Editing a nanobody against a bacterial oxidoreductase

Target, a bacterial oxidoreductase (possibly one domain of it): MRKNIPEPMSPNPFCIQRVQKETHDTFTIDLKPVNGTGDVSFAAGQLNMLYVFGVGEAPISLSGDPINPHLYKHTVREVGIVTKAMRKLKQGEVLGVRGPFGSHWPVERRQ

Starting nanobody, numbered sequentially along the chain: QVQLQESGGGLVQAGGSLRLSCAASGRTSSINTMGWFRKAPGKEREFVAAIYLDGDFTYYADSVKGRFAFSRDNAKNTVYLQMNSLKPEDTAVYYCVADELKFGSLTDEERYSYWGQGTQVTVSS

Predicted structure:
Amino acid sequence: MRKNIPEPMSPNPFCIQRVQKETHDTFTIDLKPVNGTGDVSFAAGQLNMLYVFGVGEAPISLSGDPINPHLYKHTVREVGIVTKAMRKLKQGEVLGVRGPFGSHWPVERRQ
Amino acid sequence: QVQLQESGGGLVQAGGSLRLSCAASGRTSSINTMGWFRKAPGKEREFVAAIYLDGDFTYYADSVKGRFAFSRDNAKNTVYLQMNSLKPEDTAVYYCVADELKFGSLTDEERYSYWGQGTQVTVSS
Repeated sequence: MRKNIPEPMSPNPFCIQRVQKETHDTFTIDLKPVNGTGDVSFAAGQLNMLYVFGVGEAPISLSGDPINPHLYKHTVREVGIVTKAMRKLKQGEVLGVRGPFGSHWPVERRQ
Repeated sequence: QVQLQESGGGLVQAGGSLRLSCAASGRTSSINTMGWFRKAPGKEREFVAAIYLDGDFTYYADSVKGRFAFSRDNAKNTVYLQMNSLKPEDTAVYYCVADELKFGSLTDEERYSYWGQGTQVTVSS
């Protein structure tokens, strides 16, 4: 018997353009795609899986307005190992991004 | 085993231009990123520029942005750094770097597994 598991989406490389401290435990990162067209899209309420090299990945909600979507913004609370590692990253770090996913996922099944 | 060979260094007057070349040989199909670091006397090595070989993404240190341009031969085994509007502060040994990593810091010298021997660039006033 063979496993019939769909292939997961491979993470795409995105480069940190900016890290902005918001509060003592919250920060915002701006991510620009490394390959492809350089444009991104998302809908309100969606999230990306963000992979930090050598550490792991975490689901992080997208923030900001999708107008002029040349980058993703994520406002992150430091609550676990991955998000605490993410806080230490600087401009020039390349993360893996899978997504977006969520309640407004654009994939609808039709009959 | 990847070997990197720089060329194109030399002496140039301030305001002038040079084009550095870096040729990769060996098991180059595994390389994902190439770049340049430089070492000036009395200073730490610093990041200059990087390029992803699968795409057109380039990333530059602020000190060279707008003056230096990364490019690549269609043969894919050679990258170039066009250095324009050179300043005496650009005087350094320039090292070509490469690795197989898709993720991680582009500016961290420890990320890069492969280093060339360096080529001297000297900018006179």

All structures and binding effects here are computed; none is measured.

Step 1. In the binder's CDR3, G104 makes a backbone-to-backbone hydrogen bond with target V94. Does G104L make this a weaker binder?

Result: Yes, it is predicted to be far weaker, and the starting sequence remains the working design. No reliable bound structure emerges. With the backbone so close to a target strand, there may be no room for a side chain.

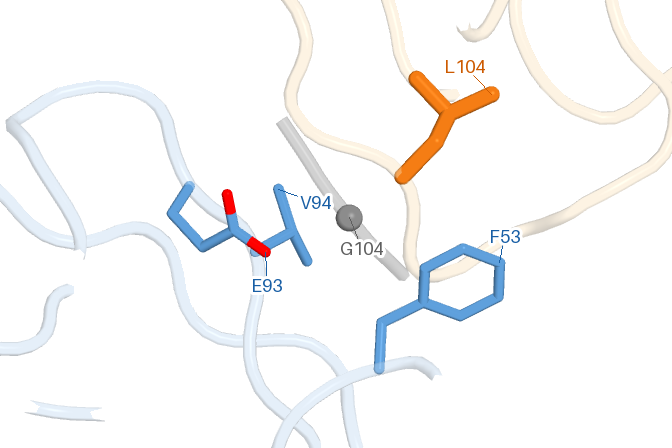
G104L laid onto the earlier pose near target F53, E93 and V94, with the old side chain gray, the new one orange and target residues blue. Here and below, any dashes link polar atoms that lie close in one sampled model; the text follows the consensus of the predictions, so the two can differ.

Step 2. Is G104E, which puts a charge on the residue bonded to target V94, an improvement over the working design?

Result: No, it is a large predicted setback and is dropped. The binding mode becomes uncertain. Glutamate fares like leucine, suggesting a problem of size rather than polarity.

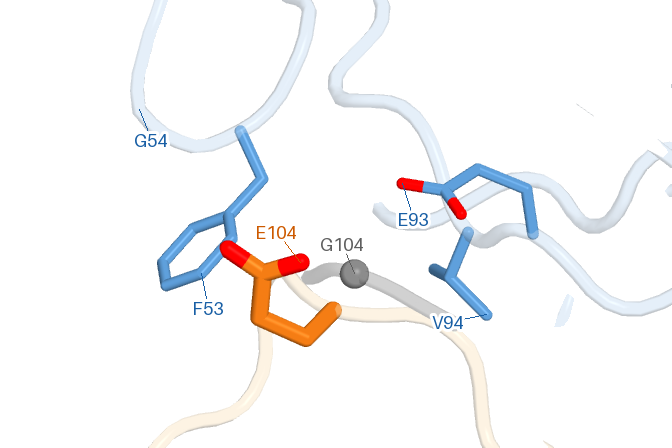
G104E laid onto the earlier pose near target F53, G54, E93 and V94.

Step 3. Binder Y52, in CDR2, rests against target P13, V34 and V94. Binder L106, in CDR3, touches V94 and bonds backbone to backbone with target G92. Should Y52K/L106F go into affinity maturation?

Result: No, the pair is predicted to undermine binding badly, leaving no dependable pose. Lysine's charge may suit that nonpolar patch poorly, but this step cannot separate the edits.

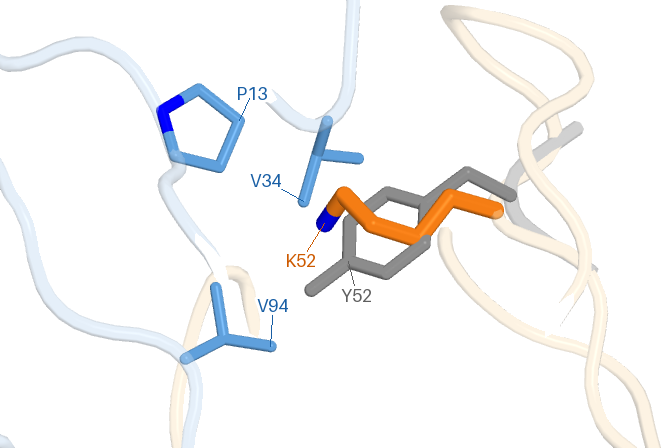
Y52K laid onto the earlier pose near target P13, V34 and V94.

Step 4. Would G104F, adding a ring where the binder's backbone meets target V94, compromise the hold?

Result: Yes, severely in the prediction, so glycine stays. The binder cannot be placed reliably. A ring offers more surface for packing, but probably has nowhere to fit.

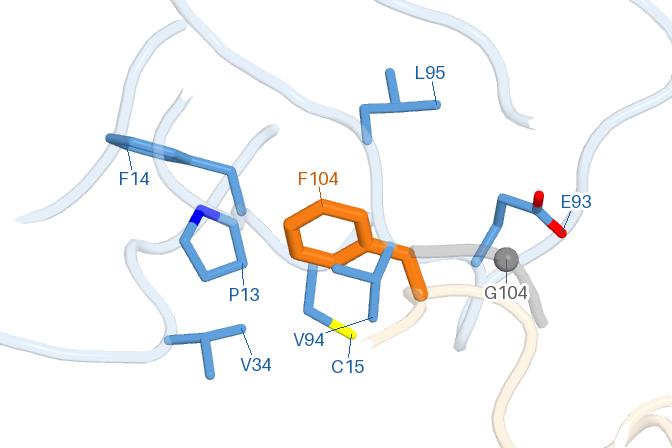
G104F laid onto the earlier pose near target P13, C15, V34 and V94.

Step 5. Binder Y52 covers target P13, V34 and V94, while Y59, also in CDR2, lies against target G92. Is binding gained or reduced with Y52L/Y59W?

Result: Predicted binding is sharply reduced, and both tyrosines stay. The complex is too uncertain to interpret. Losing the flat ring at 52 or enlarging the one at 59 could be responsible.

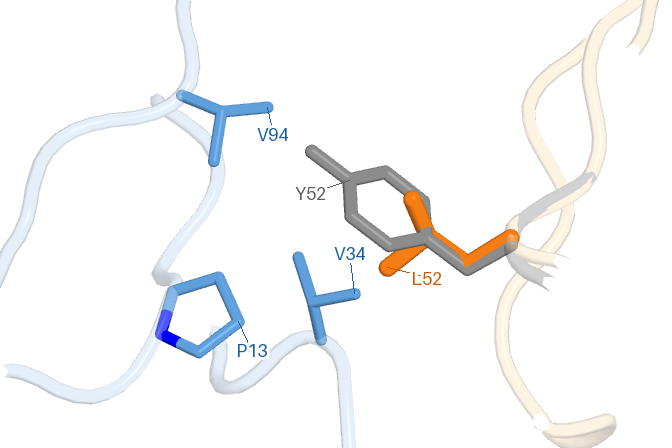
Y52L laid onto the earlier pose near target P13, V34 and V94.

Step 6. Beside the G104 bond to target V94, binder S105 makes a hydrogen bond involving backbone with target E93. Does G104M/S105Y weaken the binder?

Result: Yes, greatly in the prediction, and neither edit is kept. No convincing pose remains. Replacing glycine could be enough to explain this, so tyrosine's effect is unknown.

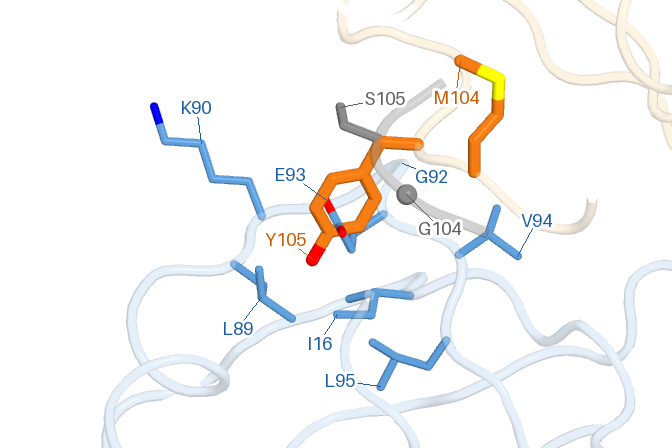
G104M/S105Y laid onto the earlier pose near target K90, G92, E93 and V94.

Step 7. Is Y52H, a smaller ring in place of the tyrosine touching target P13, V34 and V94, an improvement?

Result: Yes, it is a predicted improvement and enters the working design. H52 keeps P13 and V34 but loses V94 in this model, while binder F57 gains contact with target K32. Histidine remains flat, unlike lysine or leucine, and its compactness may let CDR2 settle more closely.

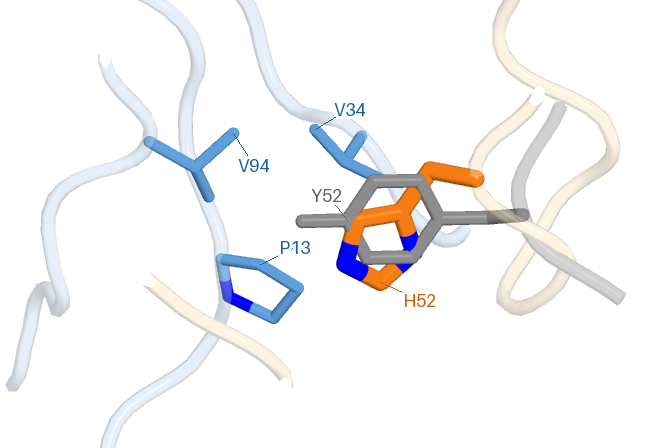
Y52H with target P13, V34 and V94.

Step 8. Binder T33, in CDR1, has no lasting contact with the target, and D54, in CDR2, touches target N35. Should T33V/D54E go into affinity maturation?

Result: Yes, the pair is predicted to boost binding, and both edits join the working design. V33 still makes no consistent contact, while E54 leans on target P13 instead of N35. Glutamate's extra carbon may help it reach the proline, or valine may steady the binder internally. Neither can take the credit alone.

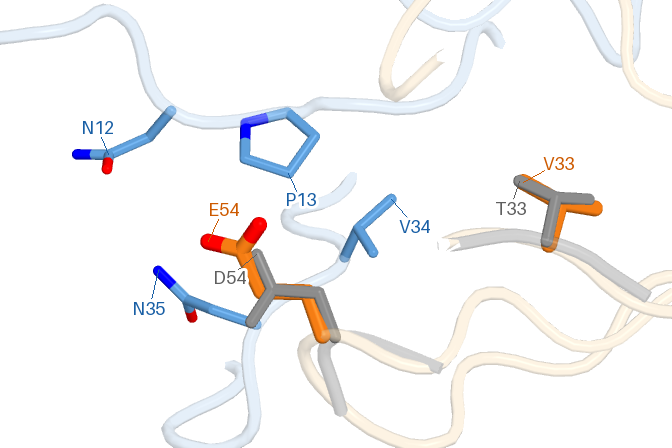
T33V/D54E with target N12, P13, V34 and N35.

Step 9. Binder S105 supplies the hydrogen bond to target E93. Would S105V compromise the hold?

Result: Yes, the modelled hold is far poorer, and serine stays. No trustworthy pose is found. Valine is branched and lacks a hydroxyl, so it may crowd or distort a stretch that needs a small polar residue.

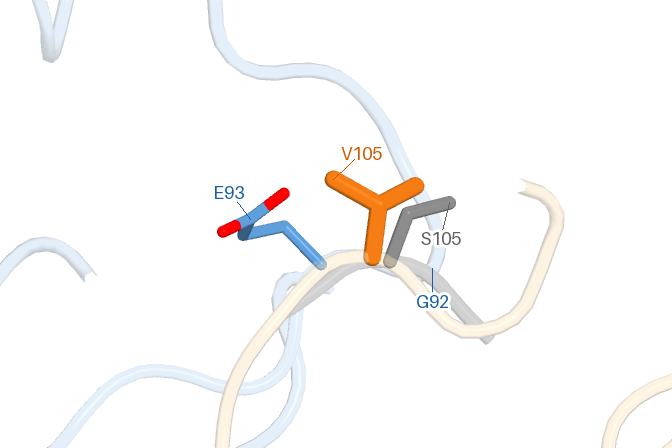
S105V with target G92 and E93.

Step 10. Binder F57, in CDR2, contacts target C15, K32 and V34. Binder F103, in CDR3, nestles among target P11, P13, Y51, F53, V94, L95 and G96. Is binding gained or reduced with F57L/F103I?

Result: It is heavily reduced in the prediction, and both rings stay. The binding mode is unresolved. Smaller aliphatic side chains probably cover these surfaces less well. F103's broad reach makes its loss a suspect, but the edits are not isolated.

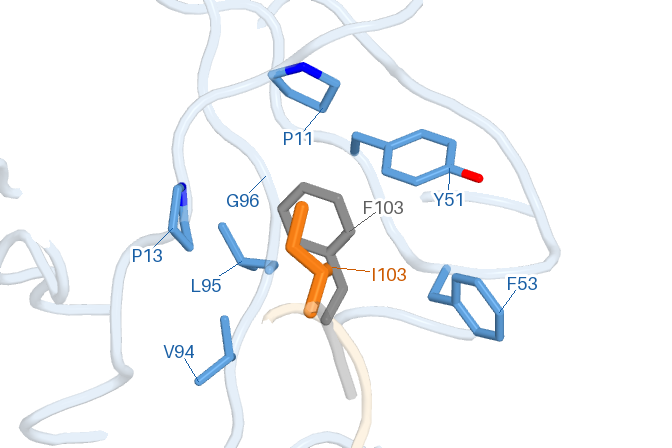
F103I with target P11, P13, Y51, F53, V94, L95 and G96.

Step 11. Binder L106 touches target G92 and V94 and shares a backbone bond with G92. Does L106F alone weaken the binder?

Result: No, it is predicted to be about equivalent, and the working design keeps leucine. F106 preserves those interactions and reaches target C15, while binder K102 loses target P13, perhaps an even trade. This points to Y52K as the problem in step 3, although the background has since changed.

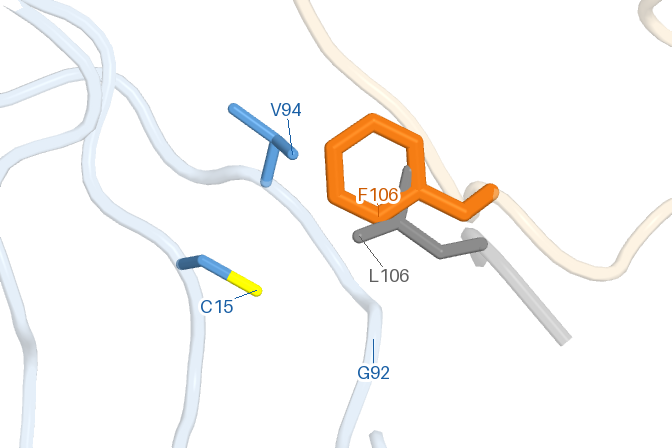
L106F with target C15, G92 and V94.

Step 12. Binder T107, in CDR3, only grazes target K90. Is T107S an improvement?

Result: No, it is on par in the prediction and is not adopted. S107 has no persistent target contact, while binder Y59 gains a hydrogen bond to the backbone of target Q91. Threonine's methyl group seems to matter little here.

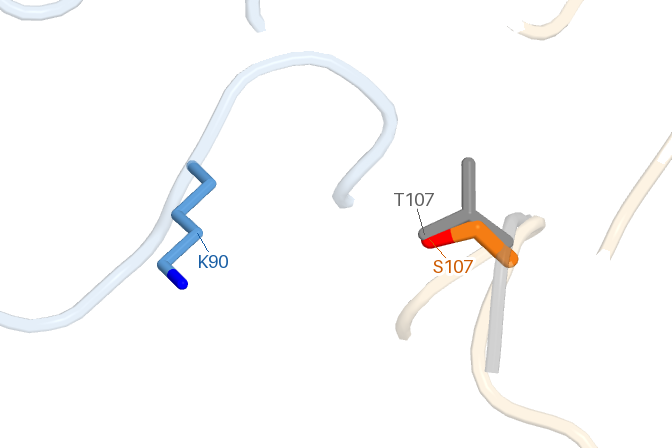
T107S with target K90.

Step 13. Binder D108, in CDR3, forms a salt bridge with target K90. Should D108T go into affinity maturation?

Result: It is optional, since predicted binding is about the same; the working design retains aspartate. T108 loses the bridge without replacing it. Water competes for charges at an interface's edge, which may explain the small cost.

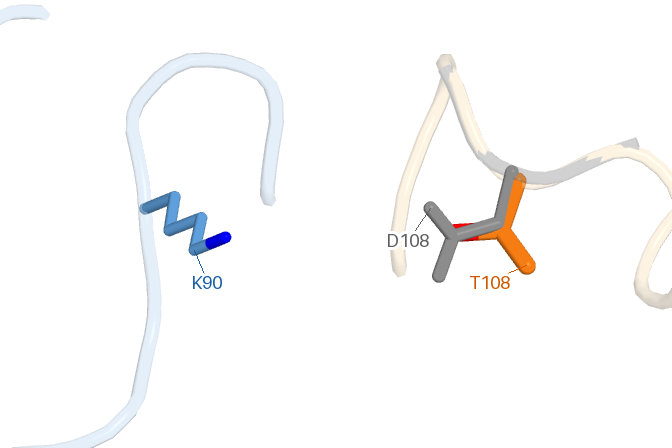
D108T with target K90.

Step 14. Binder Y59 rests against target Q91 and G92, and binder L106 touches target G92 and V94, with a backbone bond to G92. Would Y59R/L106Y compromise the hold?

Result: Yes, the predicted loss is large, and the pair is discarded. The pose becomes unreliable. Since 106 accepts phenylalanine, suspicion falls on arginine at 59, though tyrosine's extra hydroxyl at 106 could also interfere.

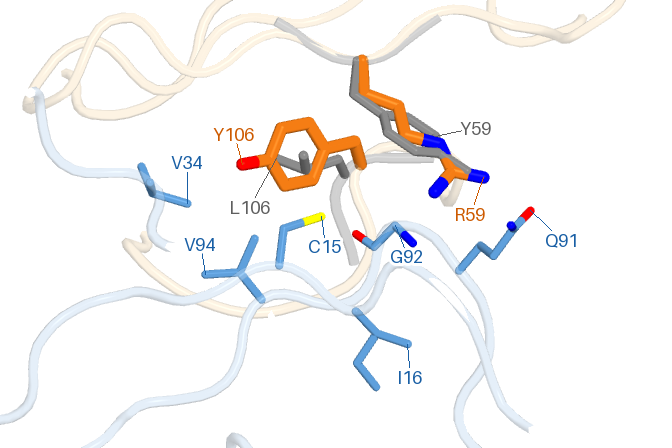
Y59R/L106Y laid onto the earlier pose near target C15, Q91, G92 and V94.

Step 15. Binder G104 still bonds to the backbone of target V94. Is binding gained or reduced with G104N?

Result: Predicted binding drops steeply, so glycine stays. No clear binding mode survives. Asparagine can often adopt backbone angles favored by glycine, so this result suggests that space matters beyond loop shape alone.

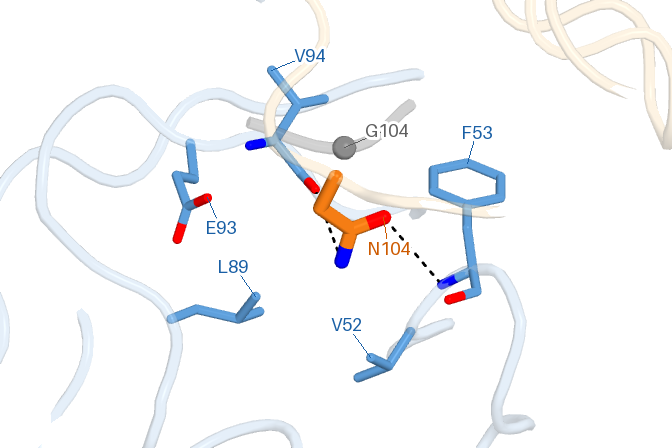
G104N with target F53, E93 and V94.

Step 16. Does G104R, placing a positive charge at the backbone bond to target V94, next to target E93, weaken the binder?

Result: Yes, it is predicted to be much weaker and is set aside. The complex cannot be modelled dependably. Any attraction to E93 presumably fails to offset the crowding.

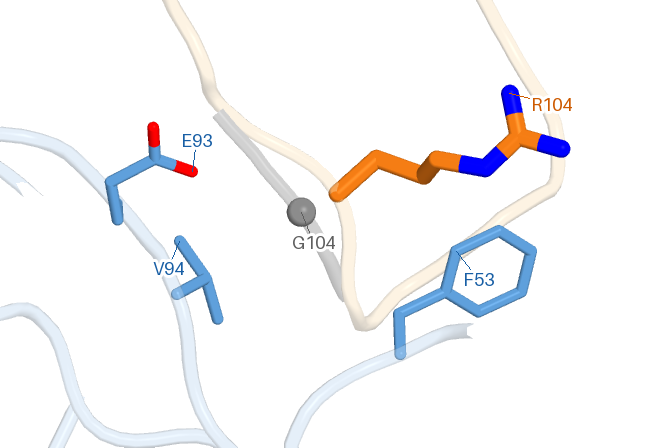
G104R with target F53, E93 and V94.

Step 17. The ring of binder F57 spans target C15, K32 and V34. Is F57E an improvement?

Result: No, it is a major predicted setback, and phenylalanine stays. No credible pose emerges. Glutamate could in principle pair with K32, but the patch probably needs broad nonpolar cover, which also fits step 10.

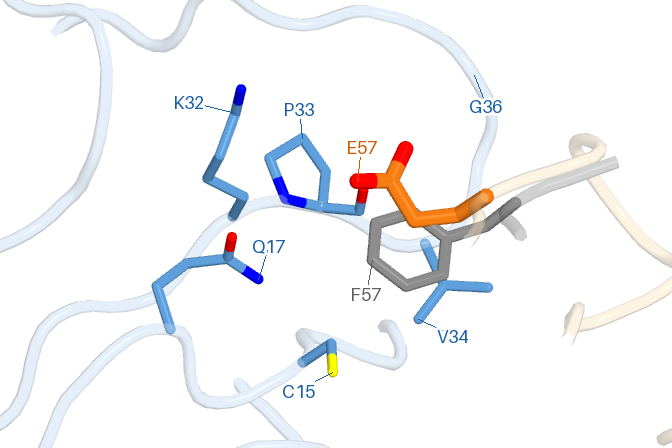
F57E with target C15, K32, P33 and V34.

Step 18. Binder Y59 lies along target Q91 and G92, and binder K102, in CDR3, touches target P13. Should Y59G/K102R go into affinity maturation?

Result: No, the pair is expected to damage binding greatly, and the pose is left in doubt. Removing a whole ring is more drastic than exchanging positive residues, so Y59G is the likelier cause, though it is not tested alone.

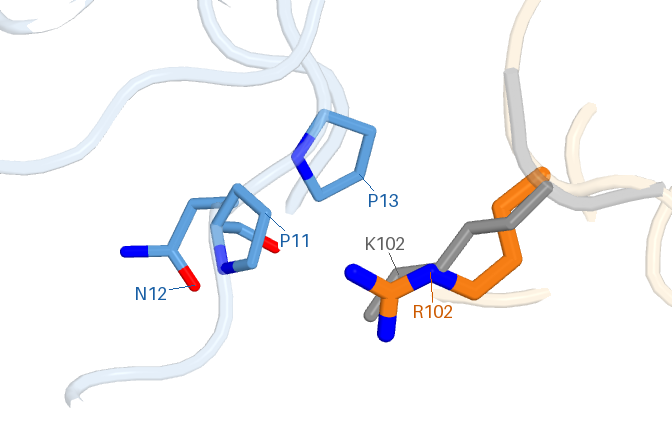
K102R laid onto the earlier pose near target P11, N12 and P13.

Step 19. Binder L101, in CDR3, leans against target F53. Would L101N compromise the hold?

Result: Probably not; the modelled hold stays about the same, and the working design keeps leucine. N101 still touches F53, suggesting that a similarly sized polar residue can serve here.

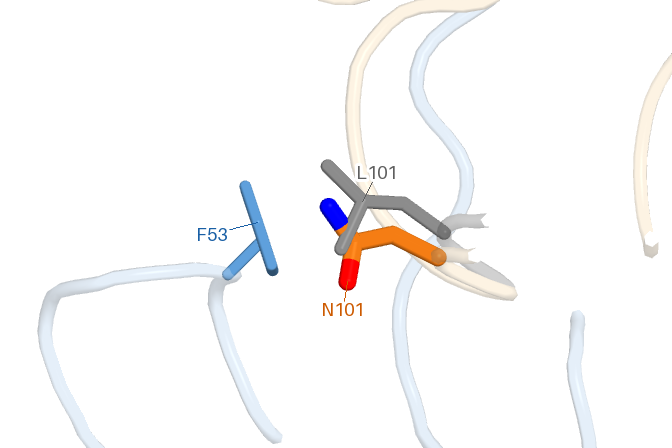
L101N with target F53.

The best design carries T33V/Y52H/D54E and is predicted to bind far better than the start. Its interface is modelled with confidence, and in that model binder H52 touches target V94 as well as P13 and V34.

Final sequence: QVQLQESGGGLVQAGGSLRLSCAASGRTSSINVMGWFRKAPGKEREFVAAIHLEGDFTYYADSVKGRFAFSRDNAKNTVYLQMNSLKPEDTAVYYCVADELKFGSLTDEERYSYWGQGTQVTVSS

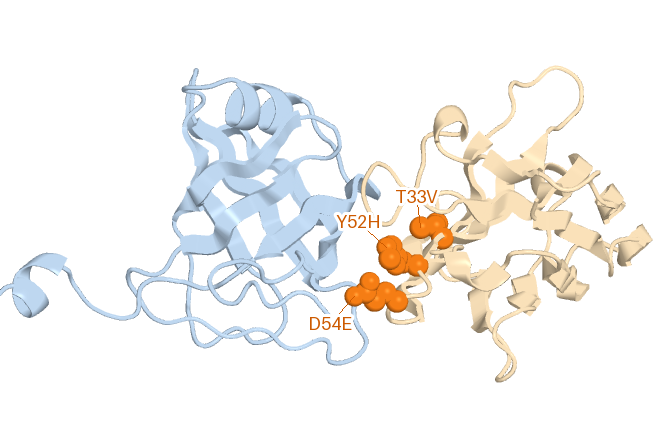
The final complex, with the target pale blue, the binder pale orange and side chains that differ from the start as orange spheres.

For this target, the predictions favor a CDR3 that runs closely along the target strand from G92 to V94, held by hydrogen bonds from binder positions 104 to 106. They favor glycine at 104, where every replacement tried fares far worse, and small, polar serine at 105. Binder 106 accepts leucine or phenylalanine. Binder F103 has the widest contacts, in a mostly nonpolar site lined by target P11, P13, Y51, F53, V94, L95 and G96, although it is never edited alone.

In CDR2, the predictions favor compact histidine at 52 over target P13 and V34, and phenylalanine at 57 over target C15, K32 and V34. Tyrosine at 59 is worth keeping, though all its replacements come paired with other edits. Binder E54 and V33 are favored as a pair. Binder 101, 107 and 108 tolerate the edits tried, even loss of the salt bridge to target K90. The predictions argue against adding a side chain at 104, placing valine at 105, putting a negative charge at 57, or giving up the aromatic rings that cover the target's surface.